Biochemist: The target is a histidine kinase from Gammaproteobacteria, with this sequence: MLMEFAPVGIFCTDAYGRNSCINKKGVDMTGLTAAEAKGKGWIKAVHPDDRKKIITQWHEILDNHQTFKSQLRFLHRDGTIIWVAAEIVAQPTPDGKIMGYVGILTDISETNKGKWERGN

The starting minibinder is: MSEEERIIEELAKRLEYLESRLAELLKRLRKNPGDPEVRREFYEMADRYIKNFKKFSEIEKALNQ

Predicted starting complex, target first:
Amino acid sequence: MLMEFAPVGIFCTDAYGRNSCINKKGVDMTGLTAAEAKGKGWIKAVHPDDRKKIITQWHEILDNHQTFKSQLRFLHRDGTIIWVAAEIVAQPTPDGKIMGYVGILTDISETNKGKWERGN
Amino acid sequence: MSEEERIIEELAKRLEYLESRLAELLKRLRKNPGDPEVRREFYEMADRYIKNFKKFSEIEKALNQ
């Protein structure tokens, strides 16, 4: 069985957004080490201009109990910007509260470079 | 090869499989975001991934002691 499609970054958090797991692709996308990404450290990988948006979207997940999809940038130390499509799924408890979150990250830098996606 | 090293290798293969399944389910969700069966399967695979990742991490730490 060959998996030739682009692999995905996977991270998981507690209900407060503290990272508890991140796979190798997620580490590569963030430009951090796994140790640096733990807890709230992964937030430092998000481009500063996107951080407020991410916090707002987090609150909307709590209110709606749905997946949300967003595009954001990770900013590496060398200035490289990695565009990702993030899809975040709240994991419910049986009584309807939030146990934590699972995030799926897809690198979309190839599709965003030199493309006119804003035109619809 | 120790028993713990064999277990961690098995867990690594399982995590790799689950990552590919989640990627496949994500493609389905992009095509039909409201499909309740795809969402349920996604939640199930995500739960398995988290549990196996925790096991993997615990054994990896024990091996480094």

All structures and changes in binding discussed here come from computation, not measurement.

The first candidate changes binder phenylalanine 42 to asparagine. What happens?

Structural biologist: Phe42, on the binder's second helix, rests against target Val89 and Ile104. Predicted binding is weaker, and the model cannot place the binder reliably. A small polar amide probably covers these hydrophobic side chains poorly. The starting design remains our reference, the best so far.

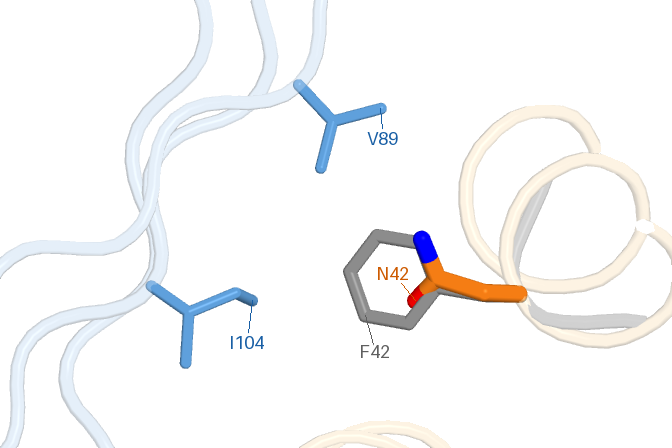
Phenylalanine 42 to asparagine, overlaid on the reference pose, with the old side chain gray, the new one orange, and target Val89 and Ile104 blue. These views use one predicted model apiece and draw its polar contacts as dashes; the text counts only contacts that most of the models share.

Biochemist: What about leucine 29 to histidine, tyrosine 49 to leucine and isoleucine 50 to valine?

Structural biologist: Leu29 has no lasting contact, while Tyr49 meets target Ile10 and Ile50 meets target Cys12. This set is expected to reduce affinity greatly, so the reference stands. No dependable arrangement emerges. Shrinking two neighboring interface residues may leave gaps, though their effects aren't separated.

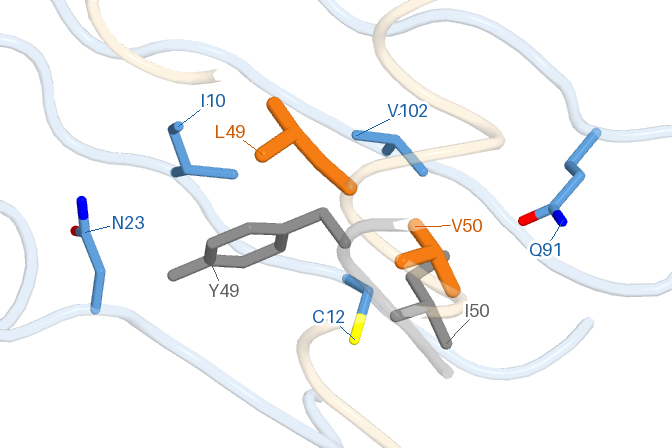
Tyrosine 49 to leucine and isoleucine 50 to valine, near target Ile10, Cys12 and Val102.

Biochemist: And glutamate 19 to leucine, serine 20 to valine and tyrosine 43 to valine?

Structural biologist: Glu19, on the first helix, lies against target Ile10 and hydrogen-bonds to target Asn23. Ser20 has no regular partner, and Tyr43 touches target Val89. The candidate is far less likely to bind, by the model, and is dropped. Its placement is uncertain. Leucine's side chain cannot make that hydrogen bond, which is one possible cause.

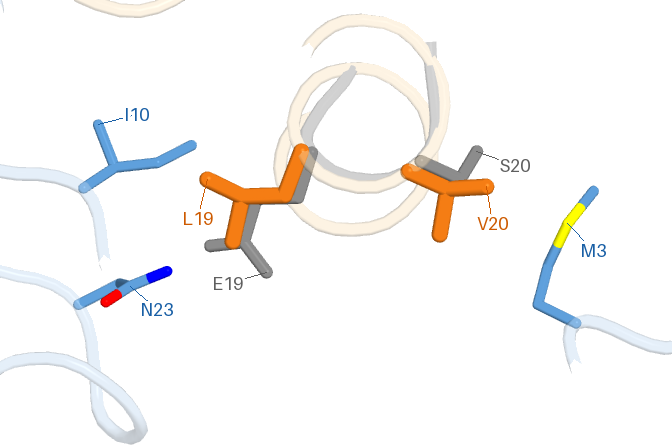
Glutamate 19 to leucine and serine 20 to valine, overlaid on the reference pose beside target Met3, Ile10 and Asn23.

Biochemist: How about alanine 23 to glycine with arginine 39 to methionine?

Structural biologist: Ala23 sits against target Val8, and Arg39 grazes target His65, Gln66 and Thr67. Predicted affinity decreases, so neither is kept. The model finds no convincing complex. Glycine removes a packing methyl group and can loosen a helix, while methionine removes a charge; either could matter.

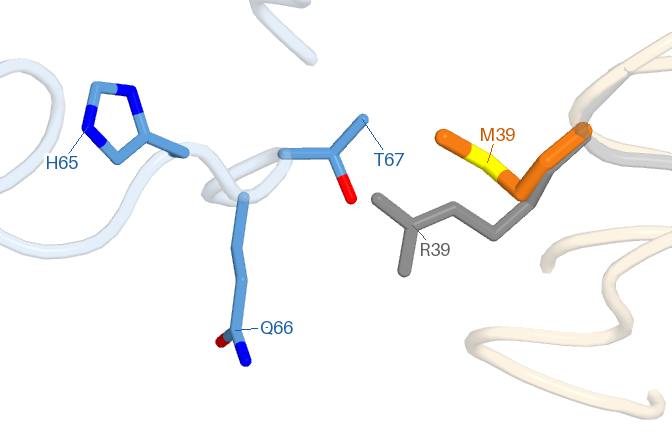
Arginine 39 to methionine, overlaid on the reference pose near target His65, Gln66 and Thr67.

Biochemist: What does glutamate 19 to aspartate do alone?

Structural biologist: This again alters the partner of target Ile10 and Asn23. It is predicted to diminish binding sharply, and the reference stays. The binder has no reliable placement. Aspartate keeps the charge but is one carbon shorter, suggesting that reach matters here.

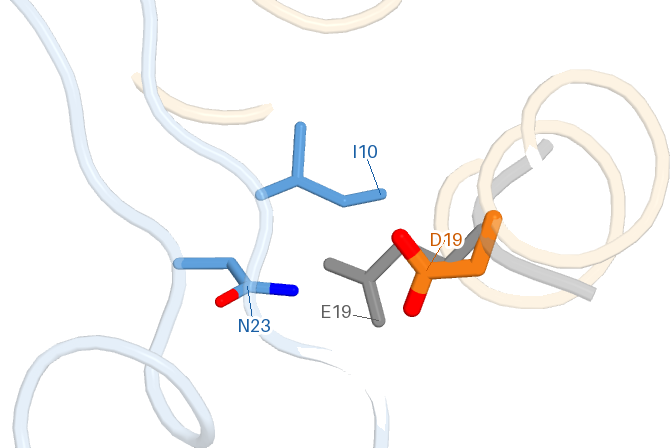
Glutamate 19 to aspartate, with target Ile10 and Asn23.

Biochemist: And glutamate 19 to aspartate together with phenylalanine 53 to tyrosine?

Structural biologist: Besides Glu19's contacts, this involves Phe53's packing against target Cys21 and Ile22. Predicted binding is much weaker, and the pair is discarded. The complex is again uncertain. Aspartate alone produces a large decline, so we learn little about the tyrosine.

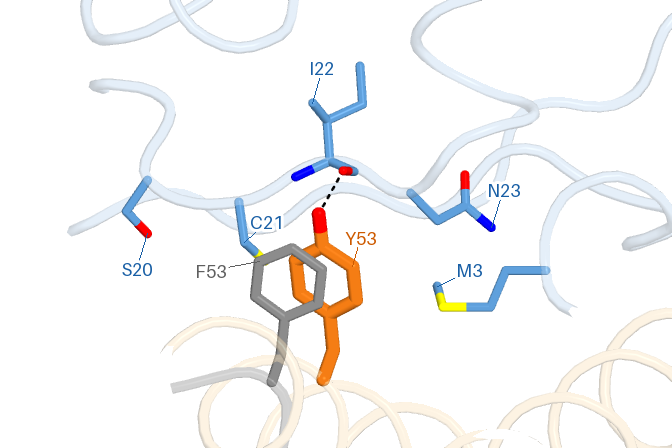
Phenylalanine 53 to tyrosine, near target Cys21, Ile22 and Asn23.

Biochemist: What about tyrosine 49 to tryptophan?

Structural biologist: Tyr49 leans on target Ile10. The substitution is expected to enhance affinity, and this candidate becomes the reference. Trp49 touches target Ile10, Cys12 and Cys21, and binder Lys54 now meets Cys21 too. The larger ring probably covers more of this nonpolar strand surface, which also fits the decline in the candidate carrying the smaller leucine.

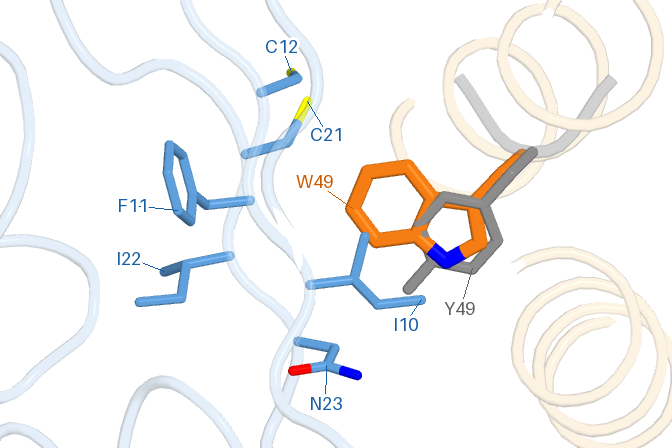
Tyrosine 49 to tryptophan, with target Ile10, Cys12 and Cys21.

Biochemist: And phenylalanine 42 to histidine?

Structural biologist: Phe42 covers target Val89 and Ile104. Predicted affinity decreases steeply, so phenylalanine stays. His42 retains only Val89. Elsewhere, binder Ala23 loses target Val8, binder Lys54 loses target Cys21, and binder Arg39 loses the hydrogen bond it makes to target Thr67 in the reference. Together with the asparagine result, this suggests that a large hydrophobic group here seats the wider interface.

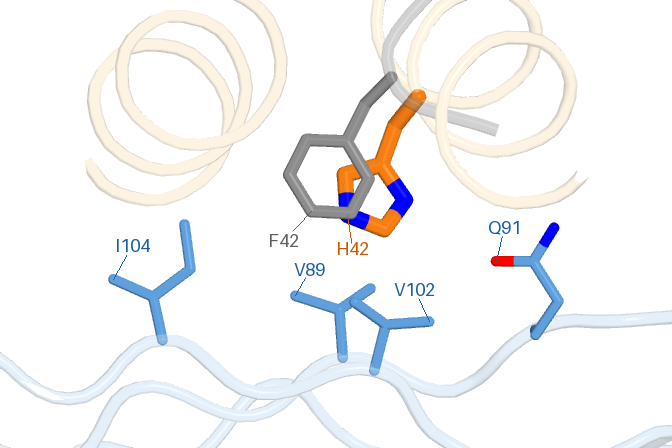
Phenylalanine 42 to histidine, near target Val89, Val102 and Ile104.

Biochemist: How does alanine 23 to valine fare with alanine 46 to glycine?

Structural biologist: Ala23 contacts target Val8, and Ala46 contacts target Val102. The pair is predicted to boost binding, and both enter the reference. Val23 still meets Val8, Gly46 only brushes target Gln91 and Val102, and binder Trp49 loses target Cys12. Valine may fill the space beside Val8 more fully, but the contacts don't clearly explain the gain, and neither substitution is isolated.

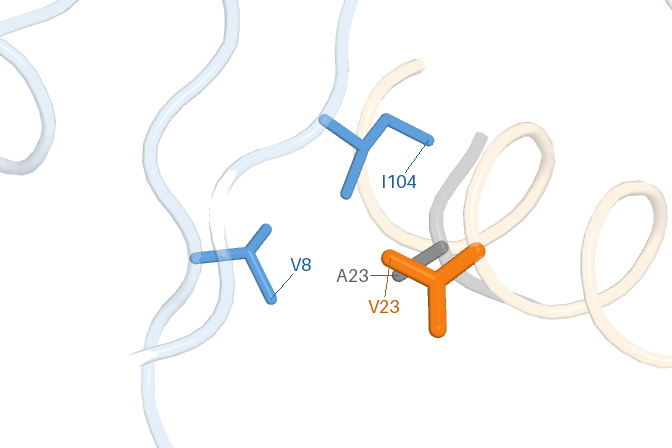
Alanine 23 to valine, with target Val8 and Ile104.

Biochemist: What about serine 2 to threonine, tyrosine 43 to glutamine and alanine 62 to leucine?

Structural biologist: Only Tyr43 consistently meets the target, now through a backbone hydrogen bond to its Gln91 and packing against its Pro92. Predicted binding is about the same, so the reference holds. Gln43 keeps those interactions, lies against Gln91 and hydrogen-bonds to the backbone of target Ala90. Extra contacts need not raise predicted affinity.

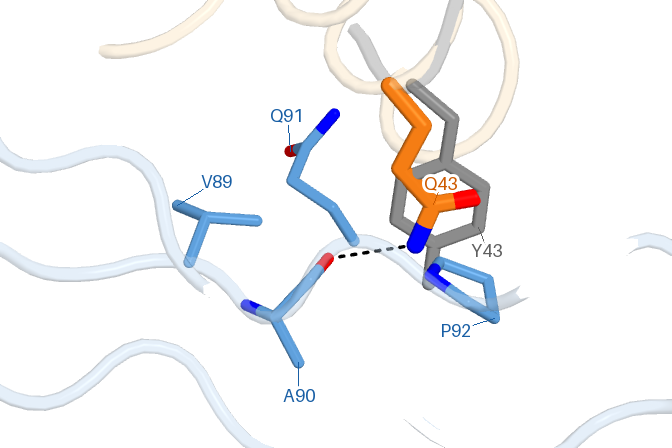
Tyrosine 43 to glutamine, beside target Ala90, Gln91 and Pro92.

Biochemist: And glutamate 19 to methionine with phenylalanine 53 to leucine?

Structural biologist: Glu19 engages target Ile10 and Asn23, while Phe53 now spans target Cys21, Ile22 and Asn23. By the model, this candidate is much less likely to bind, and it is set aside. No trustworthy pose results. Methionine has length but no carboxylate, so position 19 may need both, although the leucine could contribute.

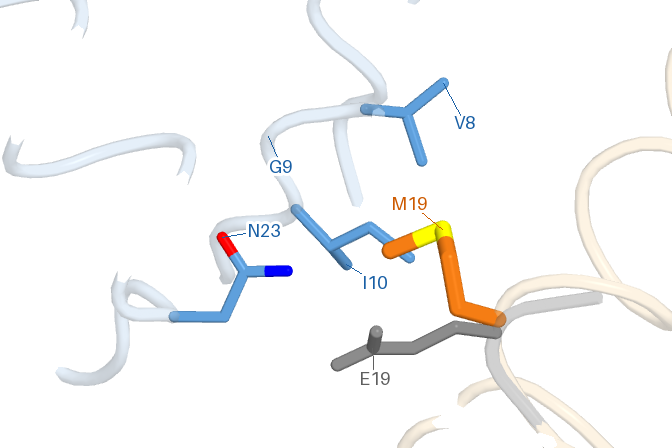
Glutamate 19 to methionine, overlaid on the reference pose near target Ile10 and Asn23.

Biochemist: What happens with leucine 26 to asparagine?

Structural biologist: Leu26, on the first helix, rests against target Glu87 and Ile104. Predicted affinity is essentially unchanged, and leucine stays. Asn26 keeps both contacts and hydrogen-bonds to Glu87, perhaps offsetting the loss of hydrophobic surface.

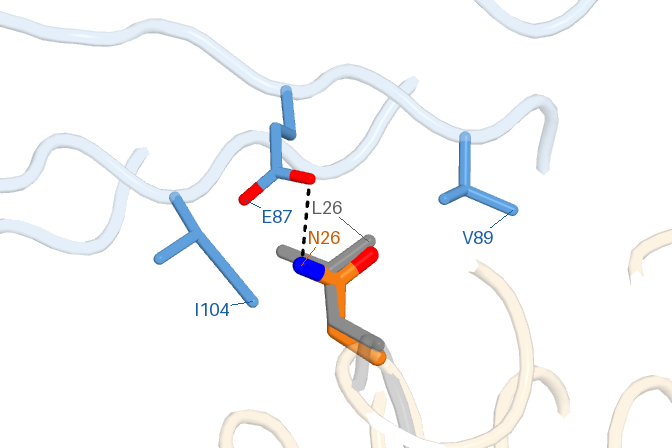
Leucine 26 to asparagine, with target Glu87, Val89 and Ile104.

Biochemist: And aspartate 47 to glutamate?

Structural biologist: Asp47, on the second helix, skims target Gln91 and Met99. Predicted binding hardly moves, so the reference is retained. Glu47 only grazes Gln91, while binder Trp49 regains target Cys12. A longer acid apparently finds no useful partner.

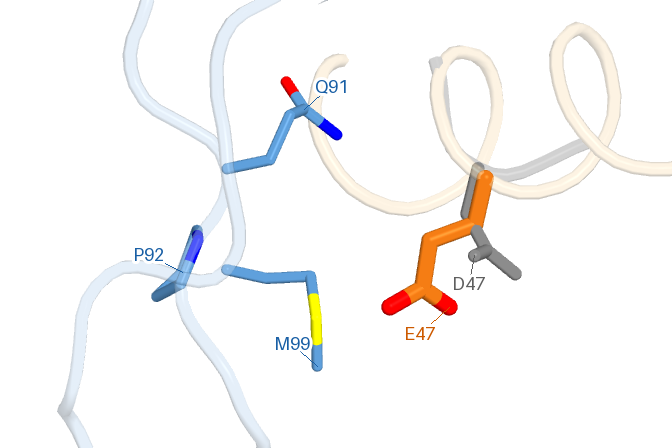
Aspartate 47 to glutamate, near target Gln91, Pro92 and Met99.

Biochemist: What about serine 57 to aspartate and lysine 61 to aspartate?

Structural biologist: Both lie late in the second helix, without persistent target contacts. Expected affinity stays level, and neither is adopted. The aspartates also find no partner, which probably explains why the added negative charge is tolerated.

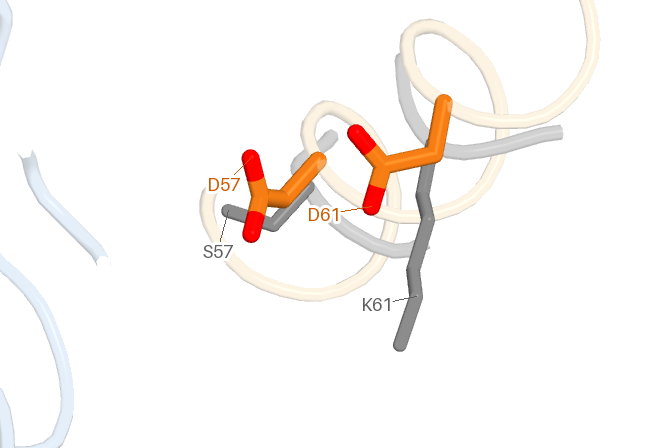
Serine 57 to aspartate and lysine 61 to aspartate, with no target residue close enough to draw.

Biochemist: How about glutamate 16 to alanine, tyrosine 43 to glutamine and aspartate 47 to methionine?

Structural biologist: Glu16 has no stable contact, Tyr43 engages target Gln91 and Pro92, and Asp47 lightly touches target Gln91 and Met99. Predicted binding is stronger, making this the reference. Ala16 stays out of contact. Gln43 hydrogen-bonds to the backbone of target Ala90 and lies against Gln91 and Pro92, while Met47 settles against Met99. That hydrophobic pairing is a plausible cause, since the earlier Gln43 candidate was neutral, but no substitution here is tested alone.

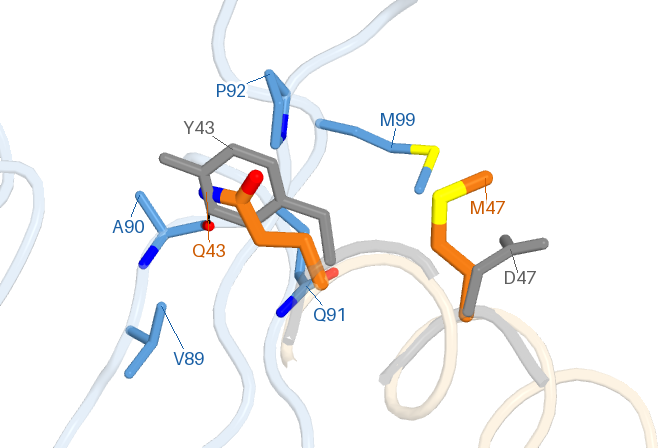
Tyrosine 43 to glutamine and aspartate 47 to methionine, with target Ala90, Gln91, Pro92 and Met99.

Biochemist: And lysine 27 to alanine with phenylalanine 56 to tyrosine?

Structural biologist: Lys27 lies against target Phe5, while Phe56 has no consistent partner. The candidate is about as likely to bind, by the model, and isn't carried forward. Neither new residue holds a target contact, so the interaction with Phe5, in a loop, seems dispensable.

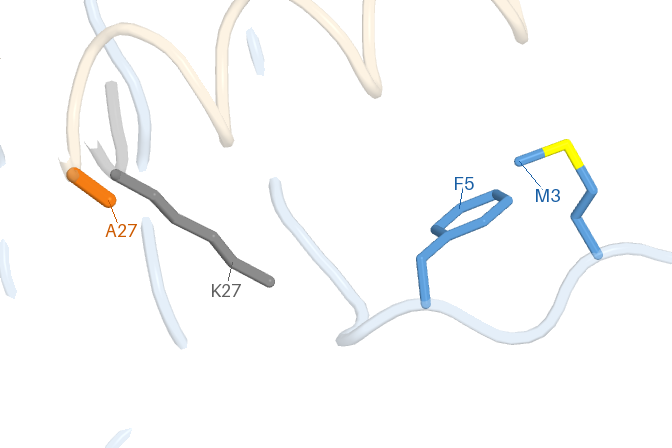
Lysine 27 to alanine, near target Met3 and Phe5.

Biochemist: What about alanine 12 to glutamate, proline 36 to lysine and phenylalanine 53 to glutamine?

Structural biologist: Only Phe53 has lasting contacts, with target Cys21, Ile22 and Asn23. Predicted affinity is much the same, and the reference stands. Gln53 keeps Ile22 and Asn23, while binder Ile50 picks up Cys21, possibly compensating for the missing ring.

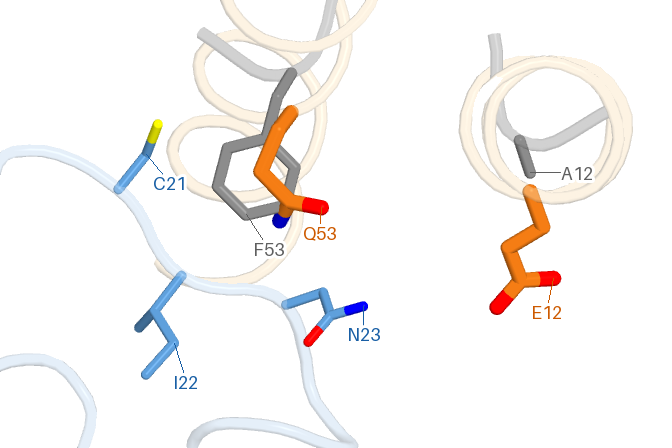
Phenylalanine 53 to glutamine and alanine 12 to glutamate, with target Cys21, Ile22 and Asn23.

Biochemist: And isoleucine 7 to glutamate with phenylalanine 53 to glutamine?

Structural biologist: Ile7 has no regular target partner, and Phe53 covers that same stretch. Predicted binding again holds steady, so neither is kept. Gln53 meets target Ile22 and Asn23, and binder Ile50 again gains target Cys21. The repetition suggests that position 53 needn't be aromatic.

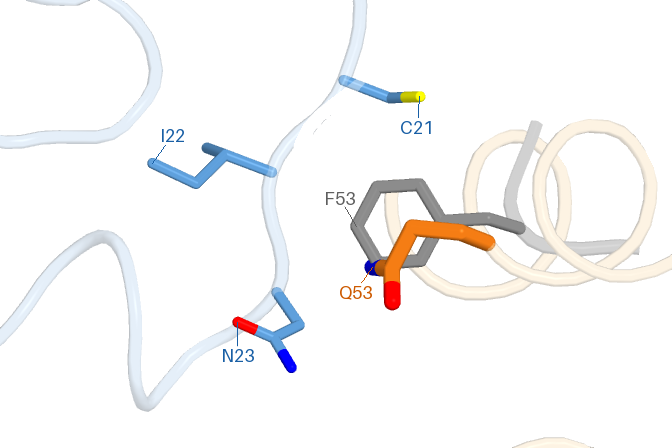
Phenylalanine 53 to glutamine, beside target Cys21, Ile22 and Asn23.

Biochemist: Which design comes out best overall?

Structural biologist: It carries glutamate 16 to alanine, alanine 23 to valine, tyrosine 43 to glutamine, alanine 46 to glycine, aspartate 47 to methionine and tyrosine 49 to tryptophan. Its predicted binding is far stronger than the starting design's, and its interface is modelled with confidence. Its sequence is: MSEEERIIEELAKRLAYLESRLVELLKRLRKNPGDPEVRREFQEMGMRWIKNFKKFSEIEKALNQ

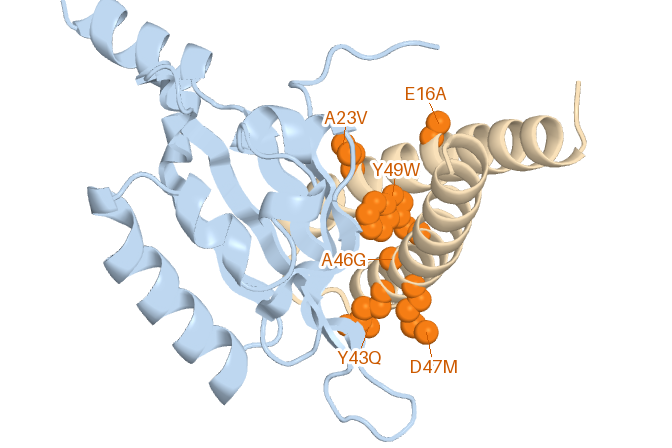
The whole final complex, with the target pale blue, the binder pale orange and side chains that differ from the start as orange spheres.

Biochemist: So what does this target want from a binder?

Structural biologist: The predictions favor hydrophobic coverage of its strands: binder Phe42 over target Val89, Val102 and Ile104, and binder Trp49 over target Ile10, Phe11 and Cys21, with binder Ile50 against target Cys12 and Val102. They also favor glutamate at binder position 19, long enough to hydrogen-bond to target Asn23.

Other binder preferences rest on combined substitutions: Val23 against target Val8 alongside Gly46, and Met47 against target Met99 alongside Gln43, which bonds to the target's backbone. Binder positions 26 and 53 tolerate polar amides, position 27 tolerates alanine, and charges added away from the interface appear to matter little.

The predictions argue against polar replacements at binder position 42, against shortening Glu19 or making it nonpolar, and, less certainly, against smaller side chains at positions 23, 49 and 50.